# A helical minibinder against the von Hippel-Lindau homolog of Caenorhabditis elegans

A leucine stands out from a helix of the target, the Caenorhabditis elegans von Hippel-Lindau tumor suppressor homolog, with an arginine as its next neighbor. In the starting design, two helices of a 70-residue minibinder close around this leucine. All structures and outcomes described here are computed predictions, and none has been measured.

Target sequence: MSDGSMDDDGRLFPDLGSSTHDNREIRVRFLNRCAYPVDVFWLNPSKQPTKYGTLAQKKYLDIKTFKDHPWVARRSFDGCKVLVNEKEVFWPEPAPRMNLIVRNHCVITMKVQSLREIAGRSFLRHNPTEVPNKIKGLPRELQFEVKHFLDRKQEYSEIVCRSIPPPGPQRPQQ

Starting design: GEEEKKEIKELKLILIALAYMIDAMGLQKTPEGKKLYGPIERILDQDEDDLELIRETVAGAAKLVKKALQ

Predicted starting complex, target first:
């Protein structure tokens, strides 16, 4: 099965989509334990990310989903990958028995980055409008890293604009 | 106030350069570099503004890089 289990750090979203014959509802709570806001995405049958919500730190989102419906999360600021239940892609699991109602708690946490990635992303965050003028004073490889993250952040913004939430998604709850 | 916010911004820019140098020199693999990862990540990636933590982390990162350059 080619479900995008290969690590592709070059892509903002995996090449994965929803498919299932199992109609059992799976109840999930996404809890943001990152120190920053995150966006939560459902990957639809056409492999397009659909944004279900943005969660500030310590906020949660309750949703109903299905087996073989993959979910991912991203840092809202720049689309940086974060983990959902310790994985880059969360695949809901149904309860072991049909008559058992269980809410799956999925904690969203940071993904370990290299110091180079942290430095590049941090520079971009602190110099968003002056990147072209400020970048030339940096070591060459950091210049490349910052330009890469700027391109990824711009791409993420475009994807989010196209990922208009579907009518009636669960709202983040306090 | 204003003076503290300016110092935080300046120290974060210094820490960005130090983090890059630590990575480029392979120093993140040393015991000292491993101890610095958490604080660097909190300050730069999580955007922590604890001035005492920032000062300590910059000092530690600078010491590590200076030692490696000798």
């Amino acid at each position: 099965m080619s479900d995008g289990s290969m690590d592709d750090d070059g892509r903002l979203f995996p090449d994965l989509g929803s498919s299932t014959h199992d109609n059992r509802e799976i109840r999930v709570r996404f809890l943001n334990r990152c120190a920053y806001p995150v966006d939560v995405f459902w990957l639809n049958p056409s492999k397009q990310p659909t944004k279900y919500g943005t969660l500030a730190q310590k906020k949660y989102l309750d949703i109903k989903t299905f087996k073989d419906h993959p979910w991912v999360a991203r840092r809202s600021f720049d689309g940086c990958k974060v983990l959902v239940n310790e994985k880059e892609v969360f695949w809901p699991e149904p309860a072991p028995r049909m008559n058992l109602i269980v809410r799956n708690h999925c904690v969203i946490t940071m993904k370990v980055q290299s110091l180079r990635e942290i430095a590049g992303r941090s520079f971009l965050r602190h110099n968003p409008t002056e990147v072209p003028n400020k970048i030339k004073g940096l070591p060459r490889e950091l210049q490349f890293e910052v330009k890469h993250f700027l391109d990824r952040k711009q791409e993420y913004s475009e994807i989010v604009c196209r990922s208009i939430p579907p009518p009636g998604p669960q709202r983040p709850q306090q | 106030g204003e003076e503290e916010k300016k110092e935080i911004k300046e120290l974060k820019l210094i820490l960005i350069a130090l983090a890059y140098m630590i990575d480029a020199m392979g120093l993140q693999k040393t015991p000292e570099g491993k101890k610095l990862y958490g604080p660097i990540e909190r300050i730069l990636d999580q955007d922590e503004d604890d001035l005492e933590l920032i000062r300590e982390t910059v000092a530690g990162a600078a010491k590590l890089v200076k030692k490696a350059l000798q």

The leucine is target L115, and binder I22, D23, Y37 and I40 surround it. On the binder's first helix, D23 also forms a salt bridge with target R116, while I16 rests against target A119, S122 and F123. On the second, E41 and L44 cover target I118, and D45 pairs with target R75. Each step alters the current lead, the best design so far, and is judged against it.

## Step 1. I40Y/L44S

With I40Y/L44S, predicted affinity falls sharply. In the starting design, binder I40 touches target L115, and L44 lies over target I118 and S122. The variant cannot be placed reliably on the target. Tyrosine may crowd the first site and serine may leave the second uncovered, but their effects cannot be separated.

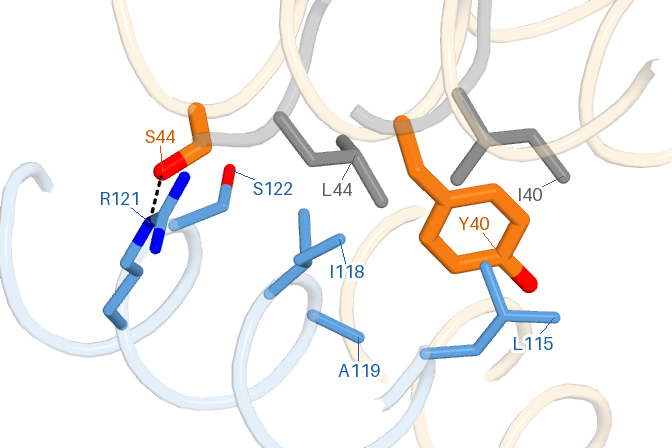
Binder I40Y/L44S near target L115, I118 and S122, with old side chains in gray, new ones in orange and target residues in blue. Here and below, any dashes link polar atoms that lie close in one sampled model; only those that persist from model to model count as bonds in the text.

## Step 2. Q46Y

Q46Y comes out behind in the prediction. At the end of the binder's second helix, glutamine touches target A35, and tyrosine extends to M110 as well. Binder D45 and D47 gain salt bridges with target R125, but D23 loses its bridge to target R116 and E41 leaves target M110. The ring may displace more than it adds.

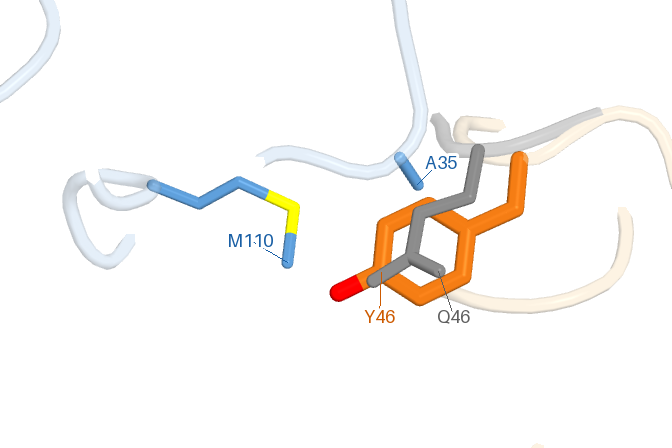
Binder Q46Y beside target A35 and M110.

## Step 3. D45M

D45M is favored by the calculation and gives a new current lead. Aspartate makes a salt bridge with target R75 and a hydrogen bond to Q113. Methionine exchanges these for packing against target I118, while binder D47 gains a bridge to target R125. A flexible nonpolar chain plausibly helps by avoiding the cost of stripping water from a charge.

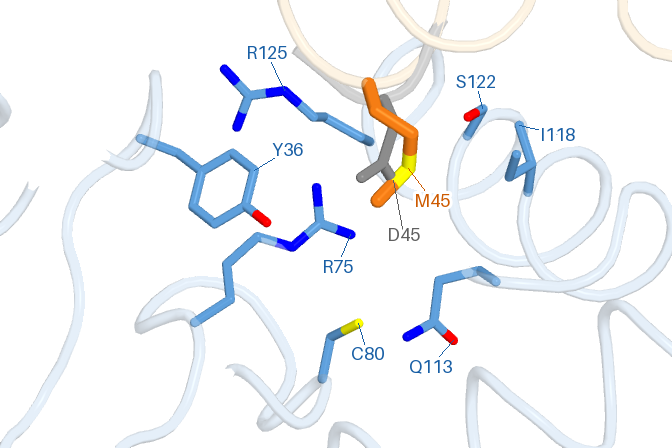
Binder D45M among target R75, Q113, I118 and R125.

## Step 4. I16F/D23V

The modelled interaction gets much weaker with I16F/D23V. Binder I16 fits against target A119, S122 and F123, where a phenyl ring may lack room, and valine cannot replace the charge that D23 offers target R116. No dependable arrangement of the complex emerges, so either substitution could be responsible.

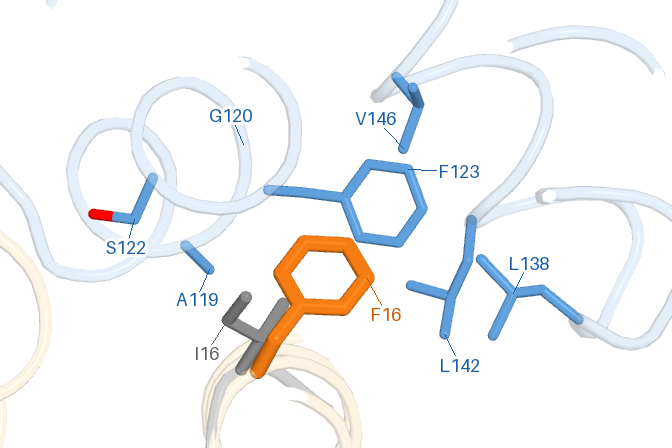
Binder I16F with target A119, S122, F123 and L142.

## Step 5. L13Q/D47G

Predicted affinity rises with L13Q/D47G, and both substitutions join M45 in the current lead. On the first helix, L13 leans on target F123, whereas glutamine forms hydrogen bonds to target N127 and the backbone of H126. Glycine in the binder's loop gives up the bridge to target R125, and binder I16 now reaches target H126. The amide seems well matched to this polar edge, although added loop freedom could also contribute.

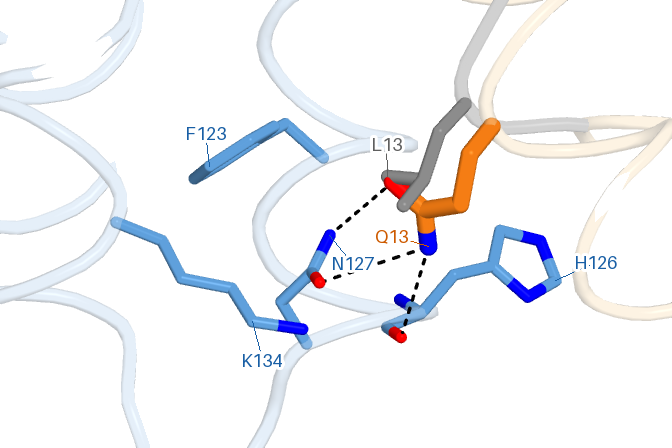
Binder L13Q near target F123, H126 and N127.

## Step 6. Q46Y

Q46Y, tried in the new background, is again disfavored by the calculation. Tyrosine once more adds target M110 to the A35 contact, and binder E41 once more loses M110. The D23 salt bridge survives this time, which makes competition for M110 the more consistent explanation.

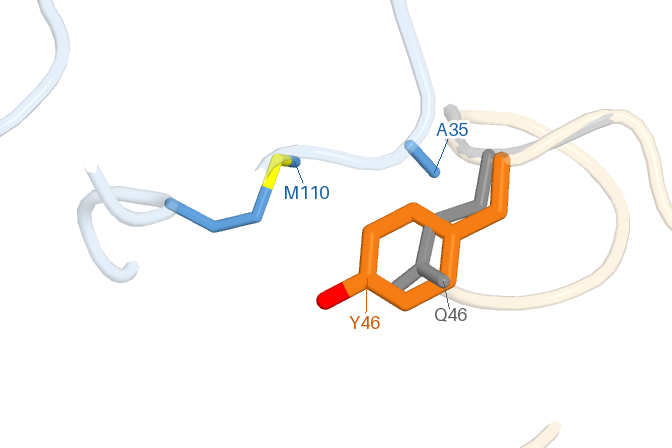
Binder Q46Y with target A35 and M110.

## Step 7. E41W/L44N

E41W/L44N lands far behind in the prediction. Tryptophan keeps the glutamate's contacts with target M110 and I118 and adds Q113. Asparagine still makes backbone hydrogen bonds but loses the leucine's packing on target I118 and S122, and binder Q13 loses its hydrogen bonds. Removing nonpolar cover is a likely cause, though the bulky indole may also shift the binder.

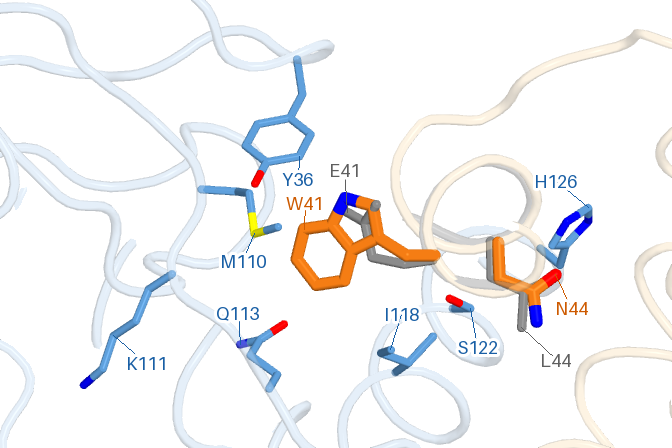
Binder E41W/L44N against target M110, Q113, I118 and S122.

## Step 8. M45D

The reversion M45D leaves predicted affinity about level, and the current lead keeps methionine. Packing against target R75, I118 and R121 gives way to a salt bridge with R75 and a hydrogen bond to Q113, while binder D23 loses its bridge to target R116. The contacts do not explain why methionine's advantage in step 3 disappears here.

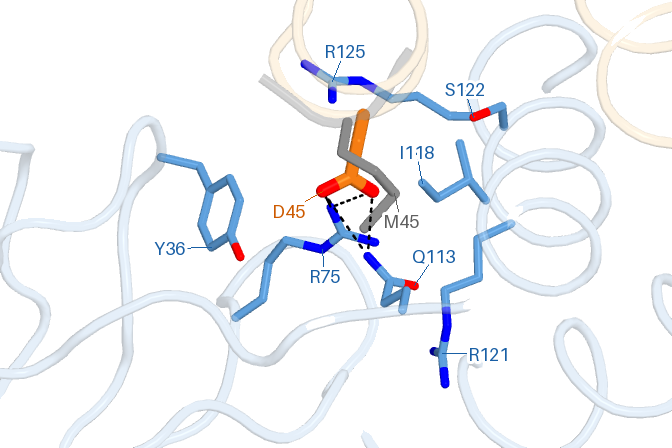
Binder M45D among target R75, Q113, I118 and R121.

## Step 9. Y37W

Y37W comes out slightly ahead in the prediction and is carried forward. From the second helix, either ring touches target V112, L115 and I118 and makes a hydrogen bond to the backbone of Q113. Tryptophan trades packing on target Q113 for M110. The small gain may reflect a broader nonpolar face that still offers a hydrogen bond donor.

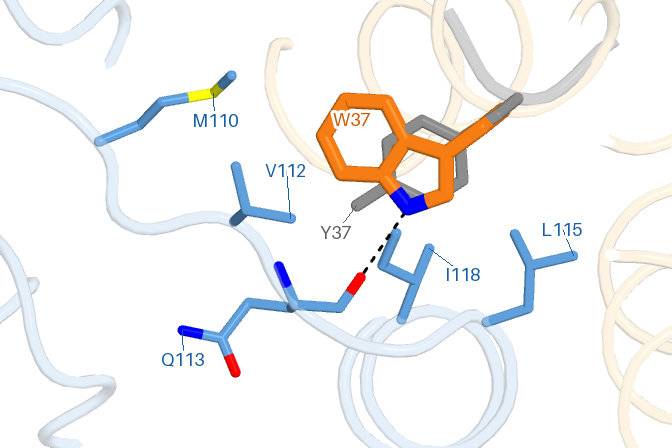
Binder Y37W beside target M110, V112, Q113, L115 and I118.

## Step 10. D23F

D23F is strongly disfavored by the calculation. Aspartate sits against target L115 and R116 and complements the arginine's charge. Phenylalanine removes that charge and adds bulk, and both changes may matter. The binder's position becomes too uncertain for new contacts to be assigned.

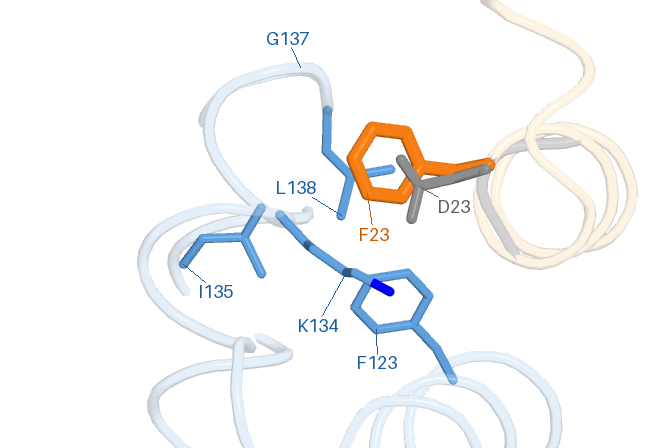
Binder D23F, with the old binder overlaid on the new pose, near target F123, K134 and L138.

## Step 11. W37Y/Q46E

With W37Y/Q46E the modelled interaction is essentially unchanged, so the current lead retains W37 and Q46. Tyrosine keeps the hydrogen bond to the target Q113 backbone but lets go of M110 and V112. Glutamate touches target M110 as well as A35. The two effects may offset each other, or both may simply be small.

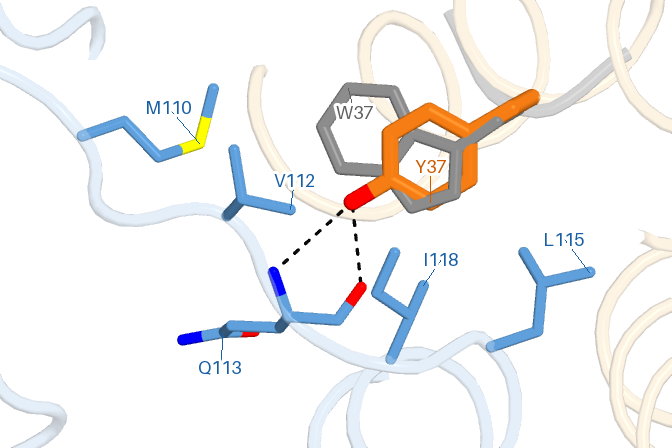
Binder W37Y with target M110, V112, Q113 and L115.

## Step 12. K12D

K12D makes no clear difference to predicted affinity and is not kept. Lysine, on the first helix, only grazes target H126, while aspartate rests against it and forms a hydrogen bond. Such a bond at the rim may be worth little in competition with water. Binder D23 also ends up near the like charge of target D3.

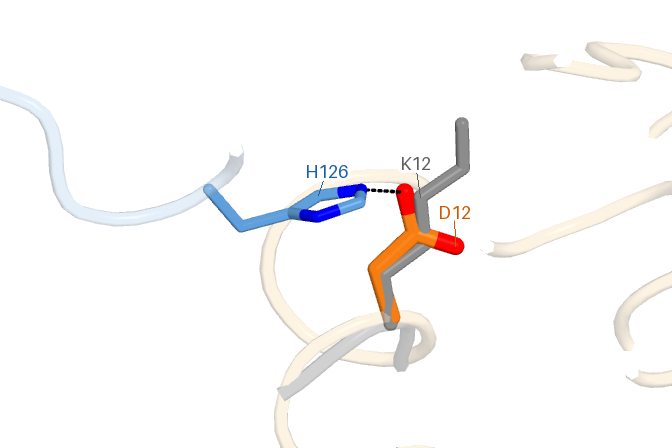
Binder K12D next to target H126.

## Step 13. D23V/Q46F

Predicted affinity falls steeply with D23V/Q46F, and no trustworthy placement is found. Valine cannot form the salt bridge to target R116, and phenylalanine puts a ring where glutamine meets target A35. Earlier steps cast suspicion on both changes, and this pair isolates neither.

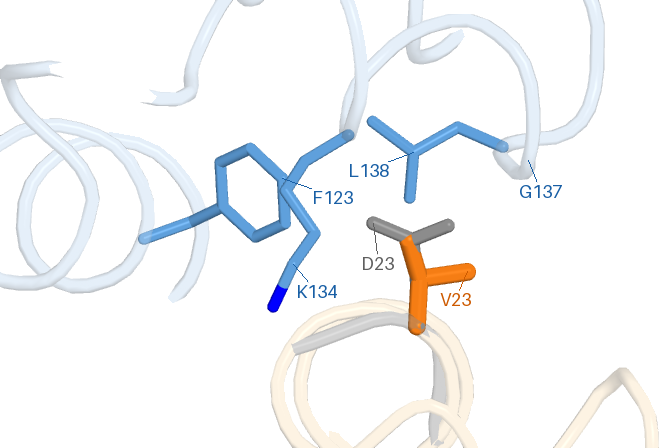
Binder D23V, with the old binder superposed on the new pose, near target F123, K134 and L138.

## Step 14. D23I

D23I alone makes the modelled interaction far weaker. The aspartate's contacts with target L115 and R116 give way to an unresolved binding geometry. Since isoleucine fares as phenylalanine does, the difficulty is not peculiar to rings. Despite the neighboring leucine, this spot appears to reject bulky nonpolar groups.

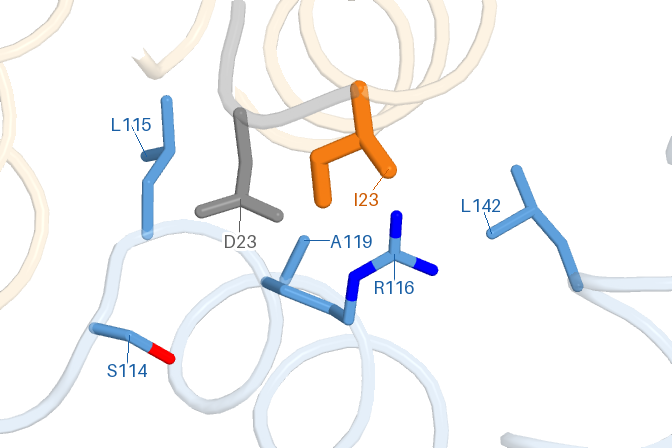
Binder D23I among target S114, L115, R116 and L142.

## Step 15. D23S

D23S comes out behind in the prediction, though less severely than D23I or D23F. Serine remains against target L115 and R116, and only the salt bridge disappears. The comparison suggests that a small polar side chain preserves the fit and that a negative charge adds to it.

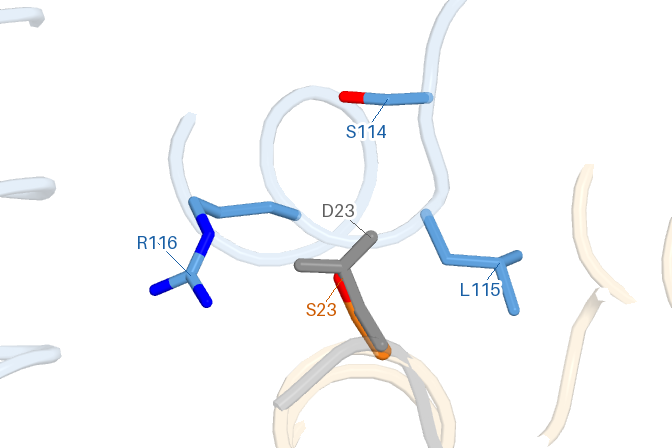
Binder D23S beside target S114, L115 and R116.

## Step 16. M45L

M45L brings a large fall in predicted affinity. Methionine lies along target R75, I118 and R121, whereas leucine touches only M110. Binder W37 loses that same target residue, and Q13 loses its bond to the target H126 backbone. Hydrophobicity alone is evidently insufficient. Leucine's branched tip may fit poorly while offering none of aspartate's compensating polar bonds.

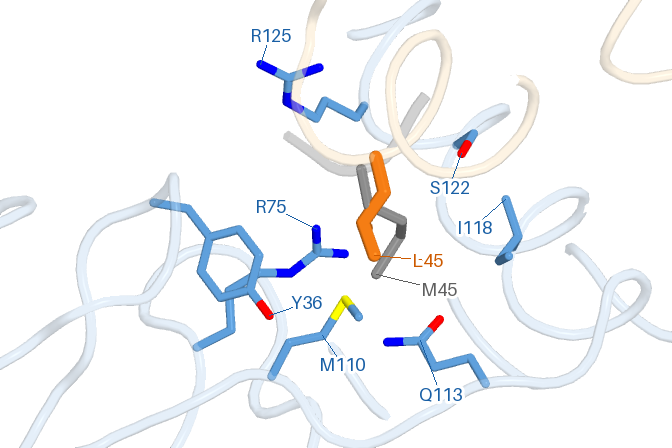
Binder M45L among target R75, M110, I118 and R125.

## Step 17. Q13M/M45E

The calculation disfavors Q13M/M45E. Glutamate bridges to target R75, forms hydrogen bonds with Q113 and S122, and still touches I118. Methionine at binder position 13 abandons the bonds to target H126 and N127 for contact with F123. Because an acid at position 45 is tolerated in step 8, losing the glutamine is the likelier cause, but neither substitution is tested alone.

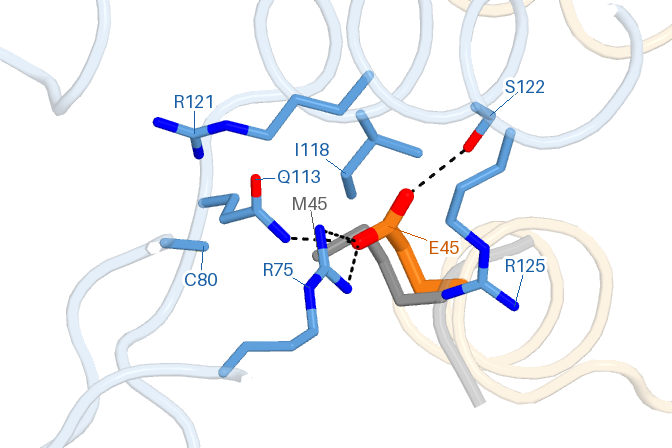
Binder M45E near target R75, Q113, I118 and S122.

## Step 18. I16F/L44H

I16F/L44H comes out far behind in the prediction, with no credible model of the complex. In the current lead, binder I16 and L44 meet at target S122 from different helices and together cover the target surface from I118 to H126. Rigid rings may disrupt this close aliphatic packing, although the share of each is unknown.

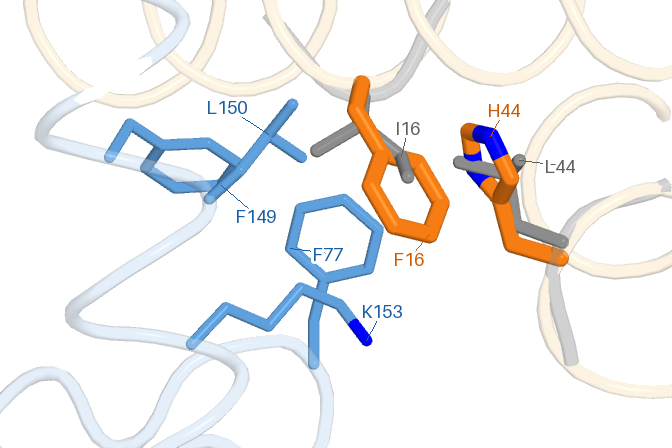
Binder I16F/L44H, with the old binder laid over the new pose, near target F77, F149, L150 and K153.

## The final design and what the target prefers

The best design is the lead from step 9. It carries L13Q/Y37W/D45M/D47G, and its predicted affinity is far above that of the start.

Final design: GEEEKKEIKELKQILIALAYMIDAMGLQKTPEGKKLWGPIERILMQGEDDLELIRETVAGAAKLVKKALQ

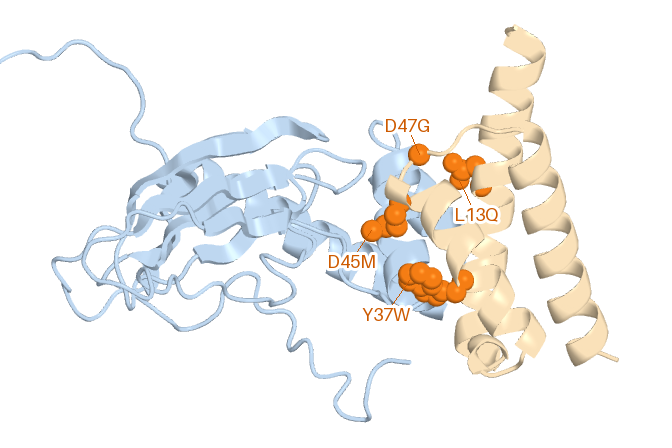
The final complex, with the target in pale blue, the binder in pale orange and the side chains that differ from the start as orange spheres.

The predictions favor a binder that covers target L115, I118, A119 and S122 with closely fitting nonpolar groups and places polar partners around them. The clearest preference is for aspartate at binder position 23, opposite target R116. Serine there is a plain loss, and isoleucine or phenylalanine a severe one. Position 37 suits an aromatic ring that can donate a hydrogen bond to the target Q113 backbone, with tryptophan narrowly preferred. At position 45, methionine is favored, aspartate can match it in one background, and leucine is strongly disfavored.

Paired substitutions give less direct support for keeping binder I16, I40 and L44 aliphatic, and for glutamine at position 13, facing target H126 and N127, together with glycine at 47. Position 12 accepts either lysine or aspartate. The predictions argue against tyrosine at position 46, where reaching target M110 comes at the expense of a neighboring binder contact.